The target is holo-[acyl-carrier-protein] synthase from a Clostridiales bacterium, possibly one domain of it.

Target sequence: MRVGIDAVEIERIEKLYKKEGHNFLNRVFTKKEKEILIELEKVNSKQLYSKIAGKYAVKEAVYKALGDGIPYNRIETLNYNDGKPYVKIYSNDNIEIDKYDINVSITHDKVSAIAIVIIEERG

Starting binder sequence: MSEAEKLAKEIKEEIKEVKNKEFAKSVEKALKSIKEMEGKYSKELIIKALEQLREINEERLKKENQ

In silico complex, binder last:
Amino acid sequence: MRVGIDAVEIERIEKLYKKEGHNFLNRVFTKKEKEILIELEKVNSKQLYSKIAGKYAVKEAVYKALGDGIPYNRIETLNYNDGKPYVKIYSNDNIEIDKYDINVSITHDKVSAIAIVIIEERG
Amino acid sequence: MSEAEKLAKEIKEEIKEVKNKEFAKSVEKALKSIKEMEGKYSKELIIKALEQLREINEERLKKENQ
Repeated sequence: MRVGIDAVEIERIEKLYKKEGHNFLNRVFTKKEKEILIELEKVNSKQLYSKIAGKYAVKEAVYKALGDGIPYNRIETLNYNDGKPYVKIYSNDNIEIDKYDINVSITHDKVSAIAIVIIEERG
Repeated sequence: MSEAEKLAKEIKEEIKEVKNKEFAKSVEKALKSIKEMEGKYSKELIIKALEQLREINEERLKKENQ
């Protein structure tokens, strides 16, 4: 059983995205995450950095829980239809690693996002 | 006692009801980490994080009691 928590300032994300653009997205996010973020950029760019900050905080929290063996673009945070987040982890072959049961929470204020993960390895 | 301190104390008591002791230790570690974030982040964000941690613990308790 592992735990990770991280907080990410939205301004830090804005600076990174303005500096690197879509290279930042390609390096850090899965294909599905990028598609969501690119579409959000088109319709509401003010919400973009907050959404990026939340997803990034999850990747940082997973890193703290599991260690440095998993690239951030293999850690995927999506939402169910009711808005609840969930996390998937993929191998380099894009196959979901299904040995983890991941409890995730993301919350925001106007300045920061915080992510909490509690990760149980299935027997 | 601040609202965050009261909530953290309540969560600490609720953790004692969890049967899986590794899970309980993980929640307690998360609680400590959130408290260490005090002063760096808004009280609103800290309280929201504590409330979310409580929900994680409550979902565990429901599963254990089924």

Every structure and binding outcome here is computed, and none has been measured.

## Trial 1: position 23

The parent, meaning the best design so far, is the starting binder, which has no reliable pose and so no contacts to trust. Does glycine in place of Phe23, in its second helix, strengthen predicted binding?

Prediction: No, binding gets weaker. The pose stays uncertain, though glycine's flexibility may unsettle the helix.

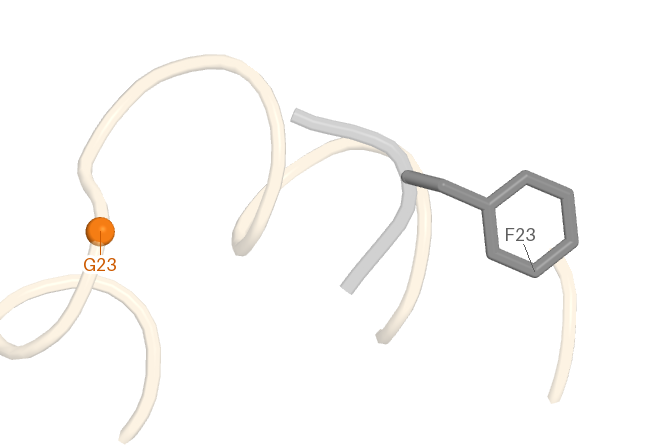
Glycine in place of Phe23, overlaid with no target residue nearby; close-ups show old side chains gray, new ones orange and target residues blue. Throughout, dashed lines are the polar contacts of just the one model drawn; the text counts only contacts that most of the models share.

## Trial 2: positions 22 and 45

If we put glutamine in place of Glu22 (second helix) and isoleucine in place of Leu45 (third helix), neither with known contacts, does the modelled binder hold on any differently?

Prediction: Not really, and the parent stays. Gln22 grazes the target's Met1, while Ile45 rests against its Thr107, His108, Asp109, Ser112, Ala113 and Ile114. Both swaps roughly preserve size, which may explain the lack of change.

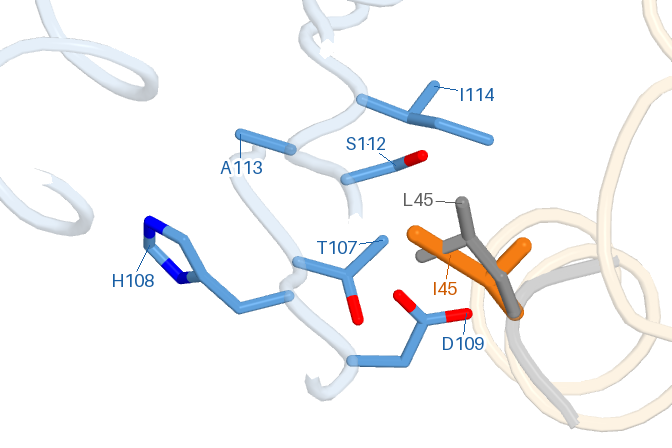
Isoleucine in place of Leu45, with target Thr107, His108, Asp109, Ser112, Ala113 and Ile114.

## Trial 3: positions 23 and 49

Take methionine in place of Phe23 and, in the third helix, tyrosine in place of Ala49, both without established contacts. Is the variant predicted to be affinity-enhancing, affinity-reducing or neutral?

Prediction: Affinity-reducing. No dependable pose emerges, so contacts cannot tell us whether the lost ring or the added one matters.

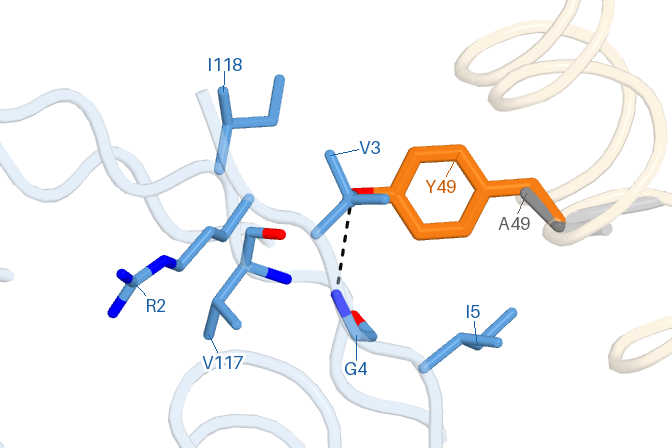
Tyrosine in place of Ala49, overlaid beside target Val3, Ile5 and Ile118.

## Trial 4: positions 22 and 37

Neither Glu22 nor Met37, both in the binder's second helix, has a known partner. True or false: proline in place of Glu22 with lysine in place of Met37 weakens predicted binding.

Prediction: True, it becomes weaker. The pose remains unresolved. Proline may strain the helix, or lysine's charge may be a poor substitute for a nonpolar side chain.

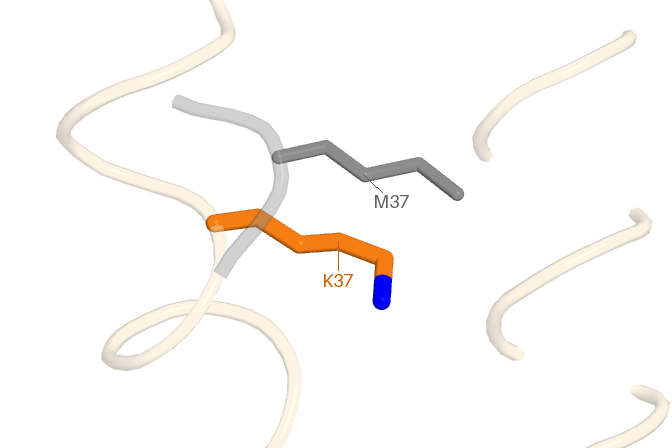
Lysine in place of Met37, overlaid with no target residue close enough to draw.

## Trial 5: positions 41 and 52

What would you expect from leucine in place of Tyr41, in a loop, and glutamate in place of Gln52, in the third helix? Neither old residue has a reliable contact.

Prediction: Probably much stronger binding, and this becomes the parent. The binder now settles on the target's strands, with Leu41 against the target's Ala7 and Glu52 against its Ser105. Leucine may fit that small nonpolar spot better than tyrosine, but the swaps share the credit.

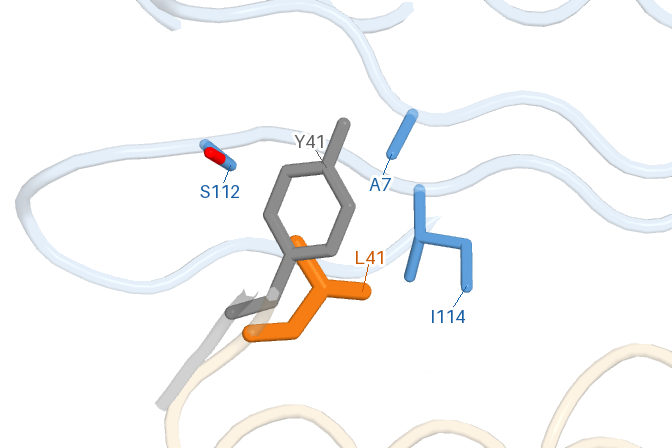
Leucine in place of Tyr41, with target Ala7, Ser112 and Ile114.

## Trial 6: positions 45 and 56

In the binder's third helix, Leu45 nestles against the target's Thr107, His108, Asp109, Ser112 and Ile114, and Ile56 meets its Asn103. Does arginine in place of Leu45, with tyrosine in place of Ile56, strengthen predicted binding?

Prediction: No, binding gets far weaker. The pose is no longer trustworthy. Arginine may bury a charge where leucine fits closely, and tyrosine may add too much bulk.

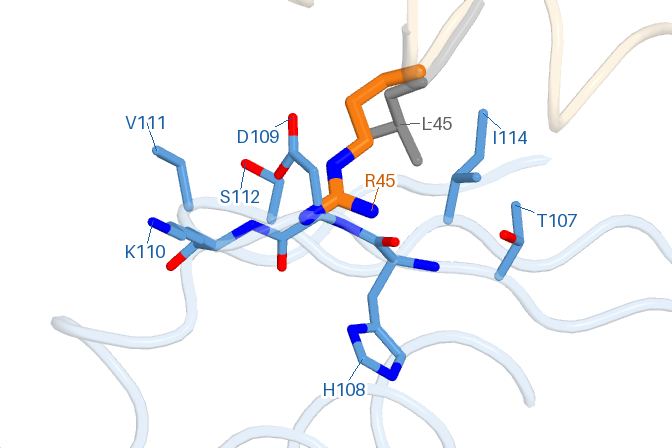
Arginine in place of Leu45, overlaid beside target Thr107, His108, Asp109, Ser112 and Ile114.

## Trial 7: positions 22 and 60

The binder's Glu22 brushes the target's Met1, and Arg60, in the third helix, forms a salt bridge with the target's Glu120. With lysine in place of each, does the modelled binder hold on any differently?

Prediction: Yes, it holds on better, and both swaps carry forward. Lys22 lies more fully against Met1, and Lys60 keeps the salt bridge. Lysine's long hydrocarbon stem may suit methionine, though neither swap is tested alone.

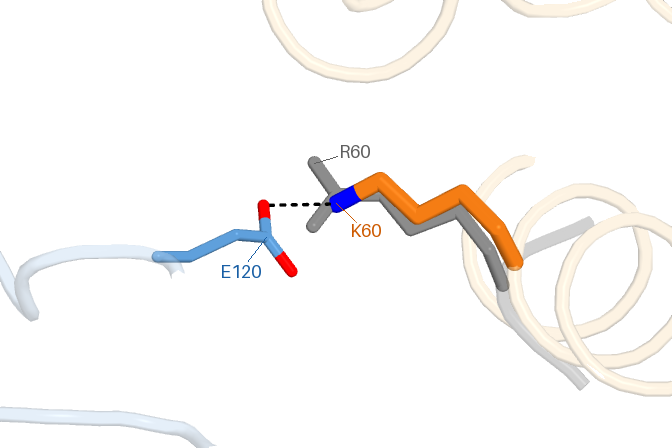
Lysine in place of Arg60, with target Glu120.

## Trial 8: positions 22 and 27

Along the binder's second helix, Lys22 leans on the target's Met1 and Val27 just reaches its Ile118. How would you classify the predicted effect of leucine in place of Lys22 with isoleucine in place of Val27?

Prediction: Affinity-reducing. Ile27 makes fuller contact with Ile118, but Leu22 finds no lasting partner. The loss at Met1 may outweigh the gain, or isoleucine may crowd its neighbours.

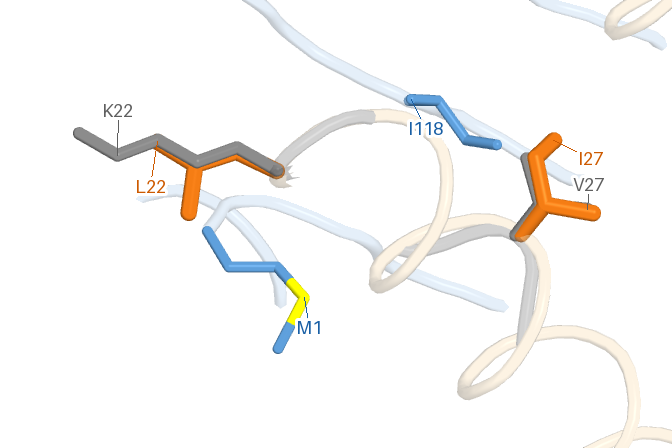
Leucine in place of Lys22 and isoleucine in place of Val27, with target Met1 and Ile118.

## Trial 9: positions 22 and 45

The parent retains Lys22 on the target's Met1 and Leu45 in the patch around its Thr107 and Ile114. True or false: phenylalanine in place of Lys22 with glutamate in place of Leu45 weakens predicted binding.

Prediction: True, it becomes far weaker. No convincing pose remains. Glutamate would bring negative charge close to the target's Asp109 and give up nonpolar packing, although phenylalanine may also contribute.

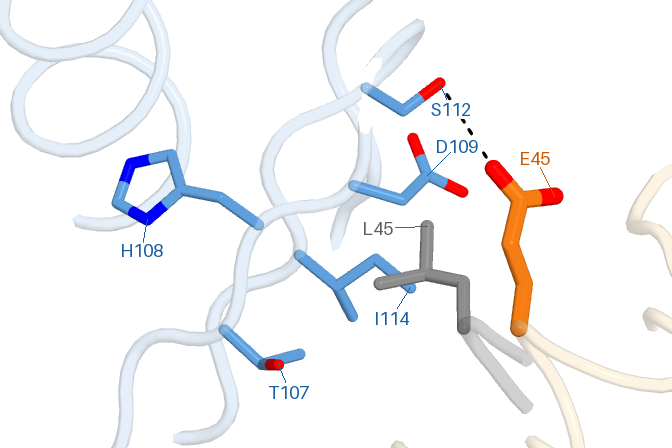
Glutamate in place of Leu45, with target Thr107, His108, Asp109, Ser112 and Ile114.

## Trial 10: position 29

Lys29, in the binder's second helix, lies against the target's Val3. What would you expect isoleucine in place of Lys29 to do to binding, if anything?

Prediction: Probably strengthen it, making this the new parent. Ile29 keeps the Val3 contact, and a wholly nonpolar side chain likely suits valine better. The binder's Ser26 gains contact with the target's Ile118, while both it and Lys22 leave Met1.

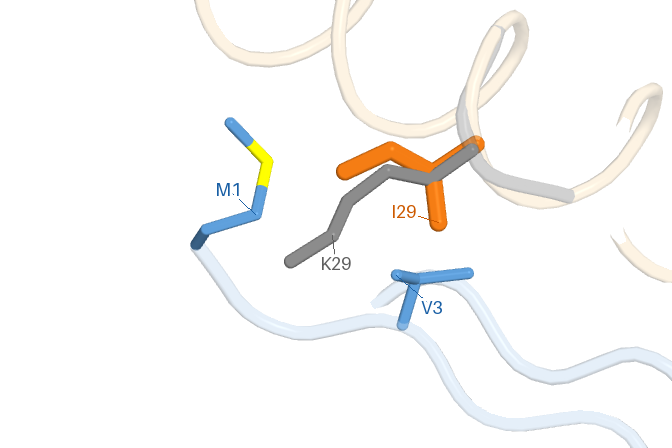
Isoleucine in place of Lys29, with target Met1 and Val3.

## Trial 11: position 49

The binder's Ala49 faces the target's Ile114 from the third helix. Does arginine in place of Ala49 strengthen predicted binding?

Prediction: No, binding gets far weaker. The binder loses its defined pose. There is probably little room between helix and strand here, which would also fit the earlier result with tyrosine.

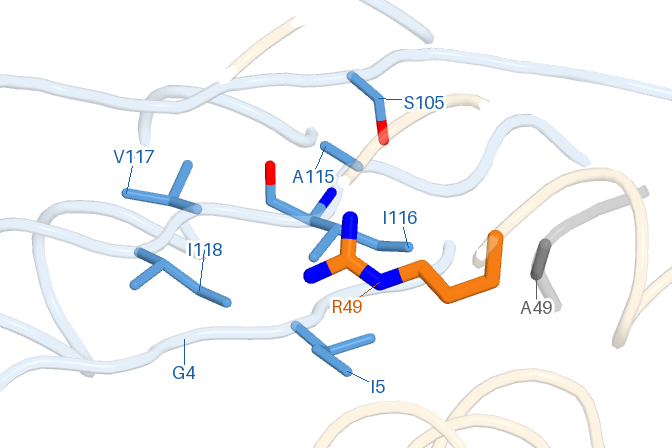
Arginine in place of Ala49, overlaid beside target Ile5, Ser105, Ile116 and Ile118.

## Trial 12: position 18

Val18 sits in a binder loop and has no consistent contact with the target. If we put leucine in place of Val18, does the modelled binder hold on any differently?

Prediction: Yes, it loses some hold. Leu18 also stays clear of the target, while the binder's Phe23 and Ser33 pick up the target's Asn103 and Ile5, respectively. These contacts do not explain the decline.

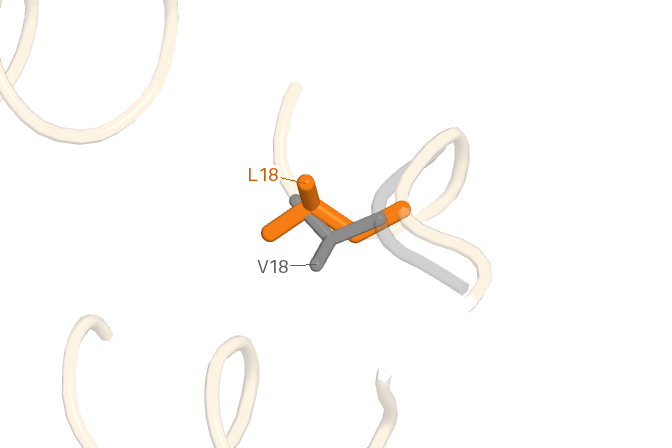
Leucine in place of Val18, with no target residue close enough to draw.

## Trial 13: position 53

Leu53, in the binder's third helix, presses against the target's Ile116. Is glycine in place of Leu53 predicted to be affinity-enhancing, affinity-reducing or neutral?

Prediction: Strongly affinity-reducing. The pose becomes uncertain. Glycine likely leaves a gap over a hydrophobic strand and may loosen the helix too.

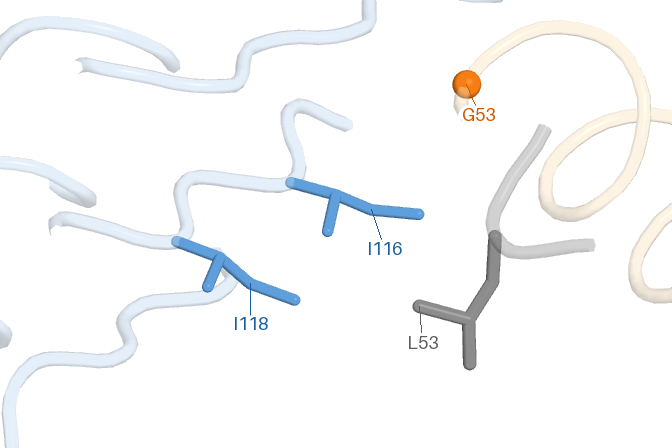
Glycine in place of Leu53, overlaid beside target Ile116 and Ile118.

## Trial 14: positions 41 and 48

The binder's Leu41 covers the target's Ala7. Lys48, in the third helix, touches the target's Thr107 and hydrogen-bonds to its His108 backbone. True or false: valine in place of Leu41 with isoleucine in place of Lys48 weakens predicted binding.

Prediction: True, it becomes far weaker. Val41 only skims Ala7, Ser112 and Ile114, while Ile48 keeps Thr107 but cannot make the hydrogen bond. The binder's Ser26 and Met37 also shift contacts, and Glu52 leaves Thr107. Shorter reach, the missing bond or both could be responsible.

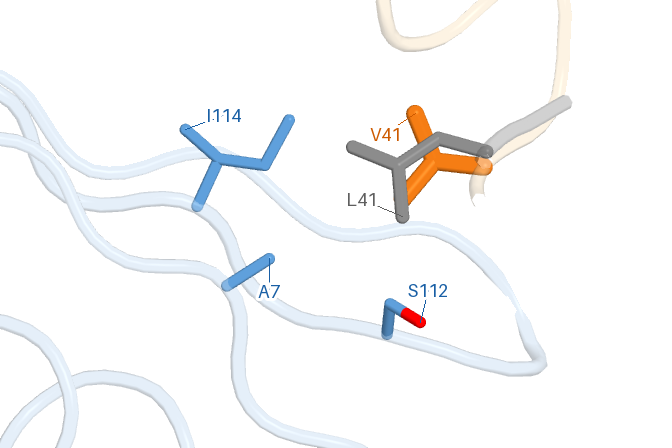
Valine in place of Leu41, with target Ala7, Ser112 and Ile114.

## Trial 15: positions 42 and 45

Ser42, in a binder loop, hydrogen-bonds to the target's Asp109, which Leu45 also touches. What would you expect from phenylalanine in place of Ser42 with tyrosine in place of Leu45?

Prediction: Probably much weaker binding. No reliable pose survives. Phenylalanine cannot supply serine's hydrogen bond, and the aromatic rings may crowd this corner.

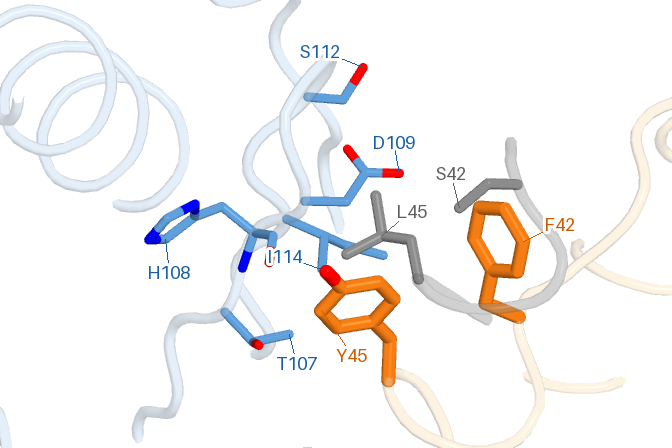
Phenylalanine in place of Ser42 and tyrosine in place of Leu45, overlaid beside target Thr107, His108, Asp109, Ser112 and Ile114.

## Trial 16: position 53

The parent's Leu53 still rests on the target's Ile116. Does phenylalanine in place of Leu53 strengthen predicted binding?

Prediction: No, binding gets far weaker. Phe53 reaches both Ile116 and Ile118, and the binder's Met37 gains the target's Asp6. However, the binder's Phe23 loses the target's Ile118 and Glu120, and Asn20 loses its hydrogen bond to Glu120. The ring seems to displace its neighbours. Taken with glycine, this suggests that the site needs about leucine's size.

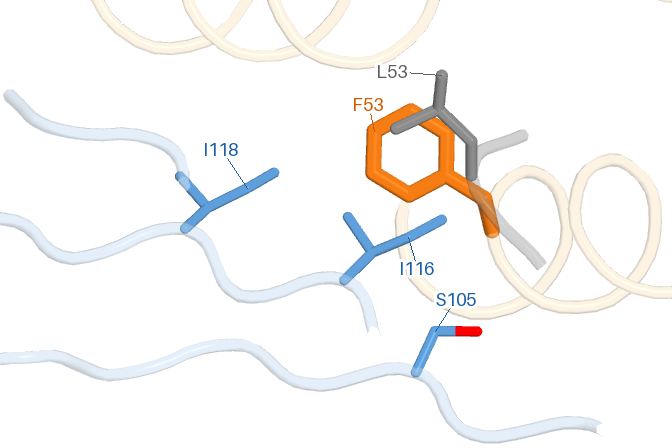
Phenylalanine in place of Leu53, with target Ser105, Ile116 and Ile118.

## Trial 17: positions 26 and 45

The binder's Ser26 touches the target's Ile118, and Leu45 fills the patch around its Thr107 and Ile114. With asparagine in place of Ser26 and alanine in place of Leu45, does the modelled binder hold on any differently?

Prediction: Yes, it loses much of its hold. Asn26 moves to the target's Arg2 and Val3, and Ala45 keeps only Asp109. The binder's Ala49 leaves Ile114, and Glu52 leaves Thr107. Alanine may be too small to seat the third helix, though asparagine could share the blame.

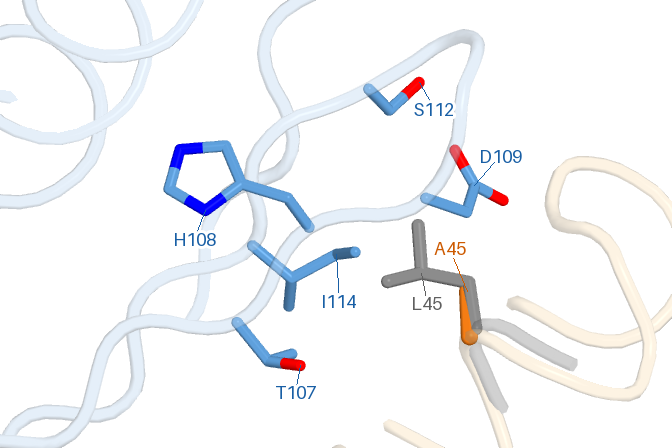
Alanine in place of Leu45, with target Thr107, His108, Asp109, Ser112 and Ile114.

## What the target wants

The best design comes from trial 10 and carries Lys22, Ile29, Leu41, Glu52 and Lys60. It has a confidently modelled interface and is predicted to bind far better than the start.

Final binder sequence: MSEAEKLAKEIKEEIKEVKNKKFAKSVEIALKSIKEMEGKLSKELIIKALEELREINEEKLKKENQ

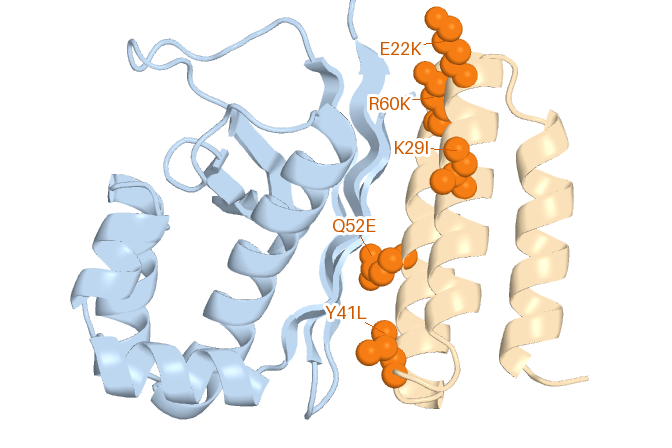
The final complex, with the target pale blue, the binder pale orange and side chains that differ from the start as orange spheres.

The predictions favor closely fitted nonpolar side chains across the target's strands. The binder's Ile29 covers Val3; Ala30, Ile34 and Met37 cover Ile5; Leu41 meets Ala7; and Phe23, Ser26 and Val27 meet Ile118. From the third helix, Leu45 and Ala49 rest on Ile114, and Leu53 and Ile56 on Ile116. Single swaps support isoleucine over lysine at 29, a small residue at 49 and leucine at 53. Paired swaps suggest, less firmly, leucine at 41 and a medium aliphatic residue at 45.

Around the rim, the predictions favor keeping polar partners: the binder's Ser42 for Asp109, Lys48 for the His108 backbone, Glu52 beside Ser105 and Thr107, and Asn20 and Lys60 for Glu120. The binder's Glu44 remains near the like-charged Asp109, and no trial changes it.

The models argue against bulk at 49, glycine or an aromatic ring at 53, and glycine at 23. They probably also disfavor charged, aromatic or very small residues at 45. Touching more of the target is no guarantee of a better prediction, especially when neighbouring residues lose their own contacts.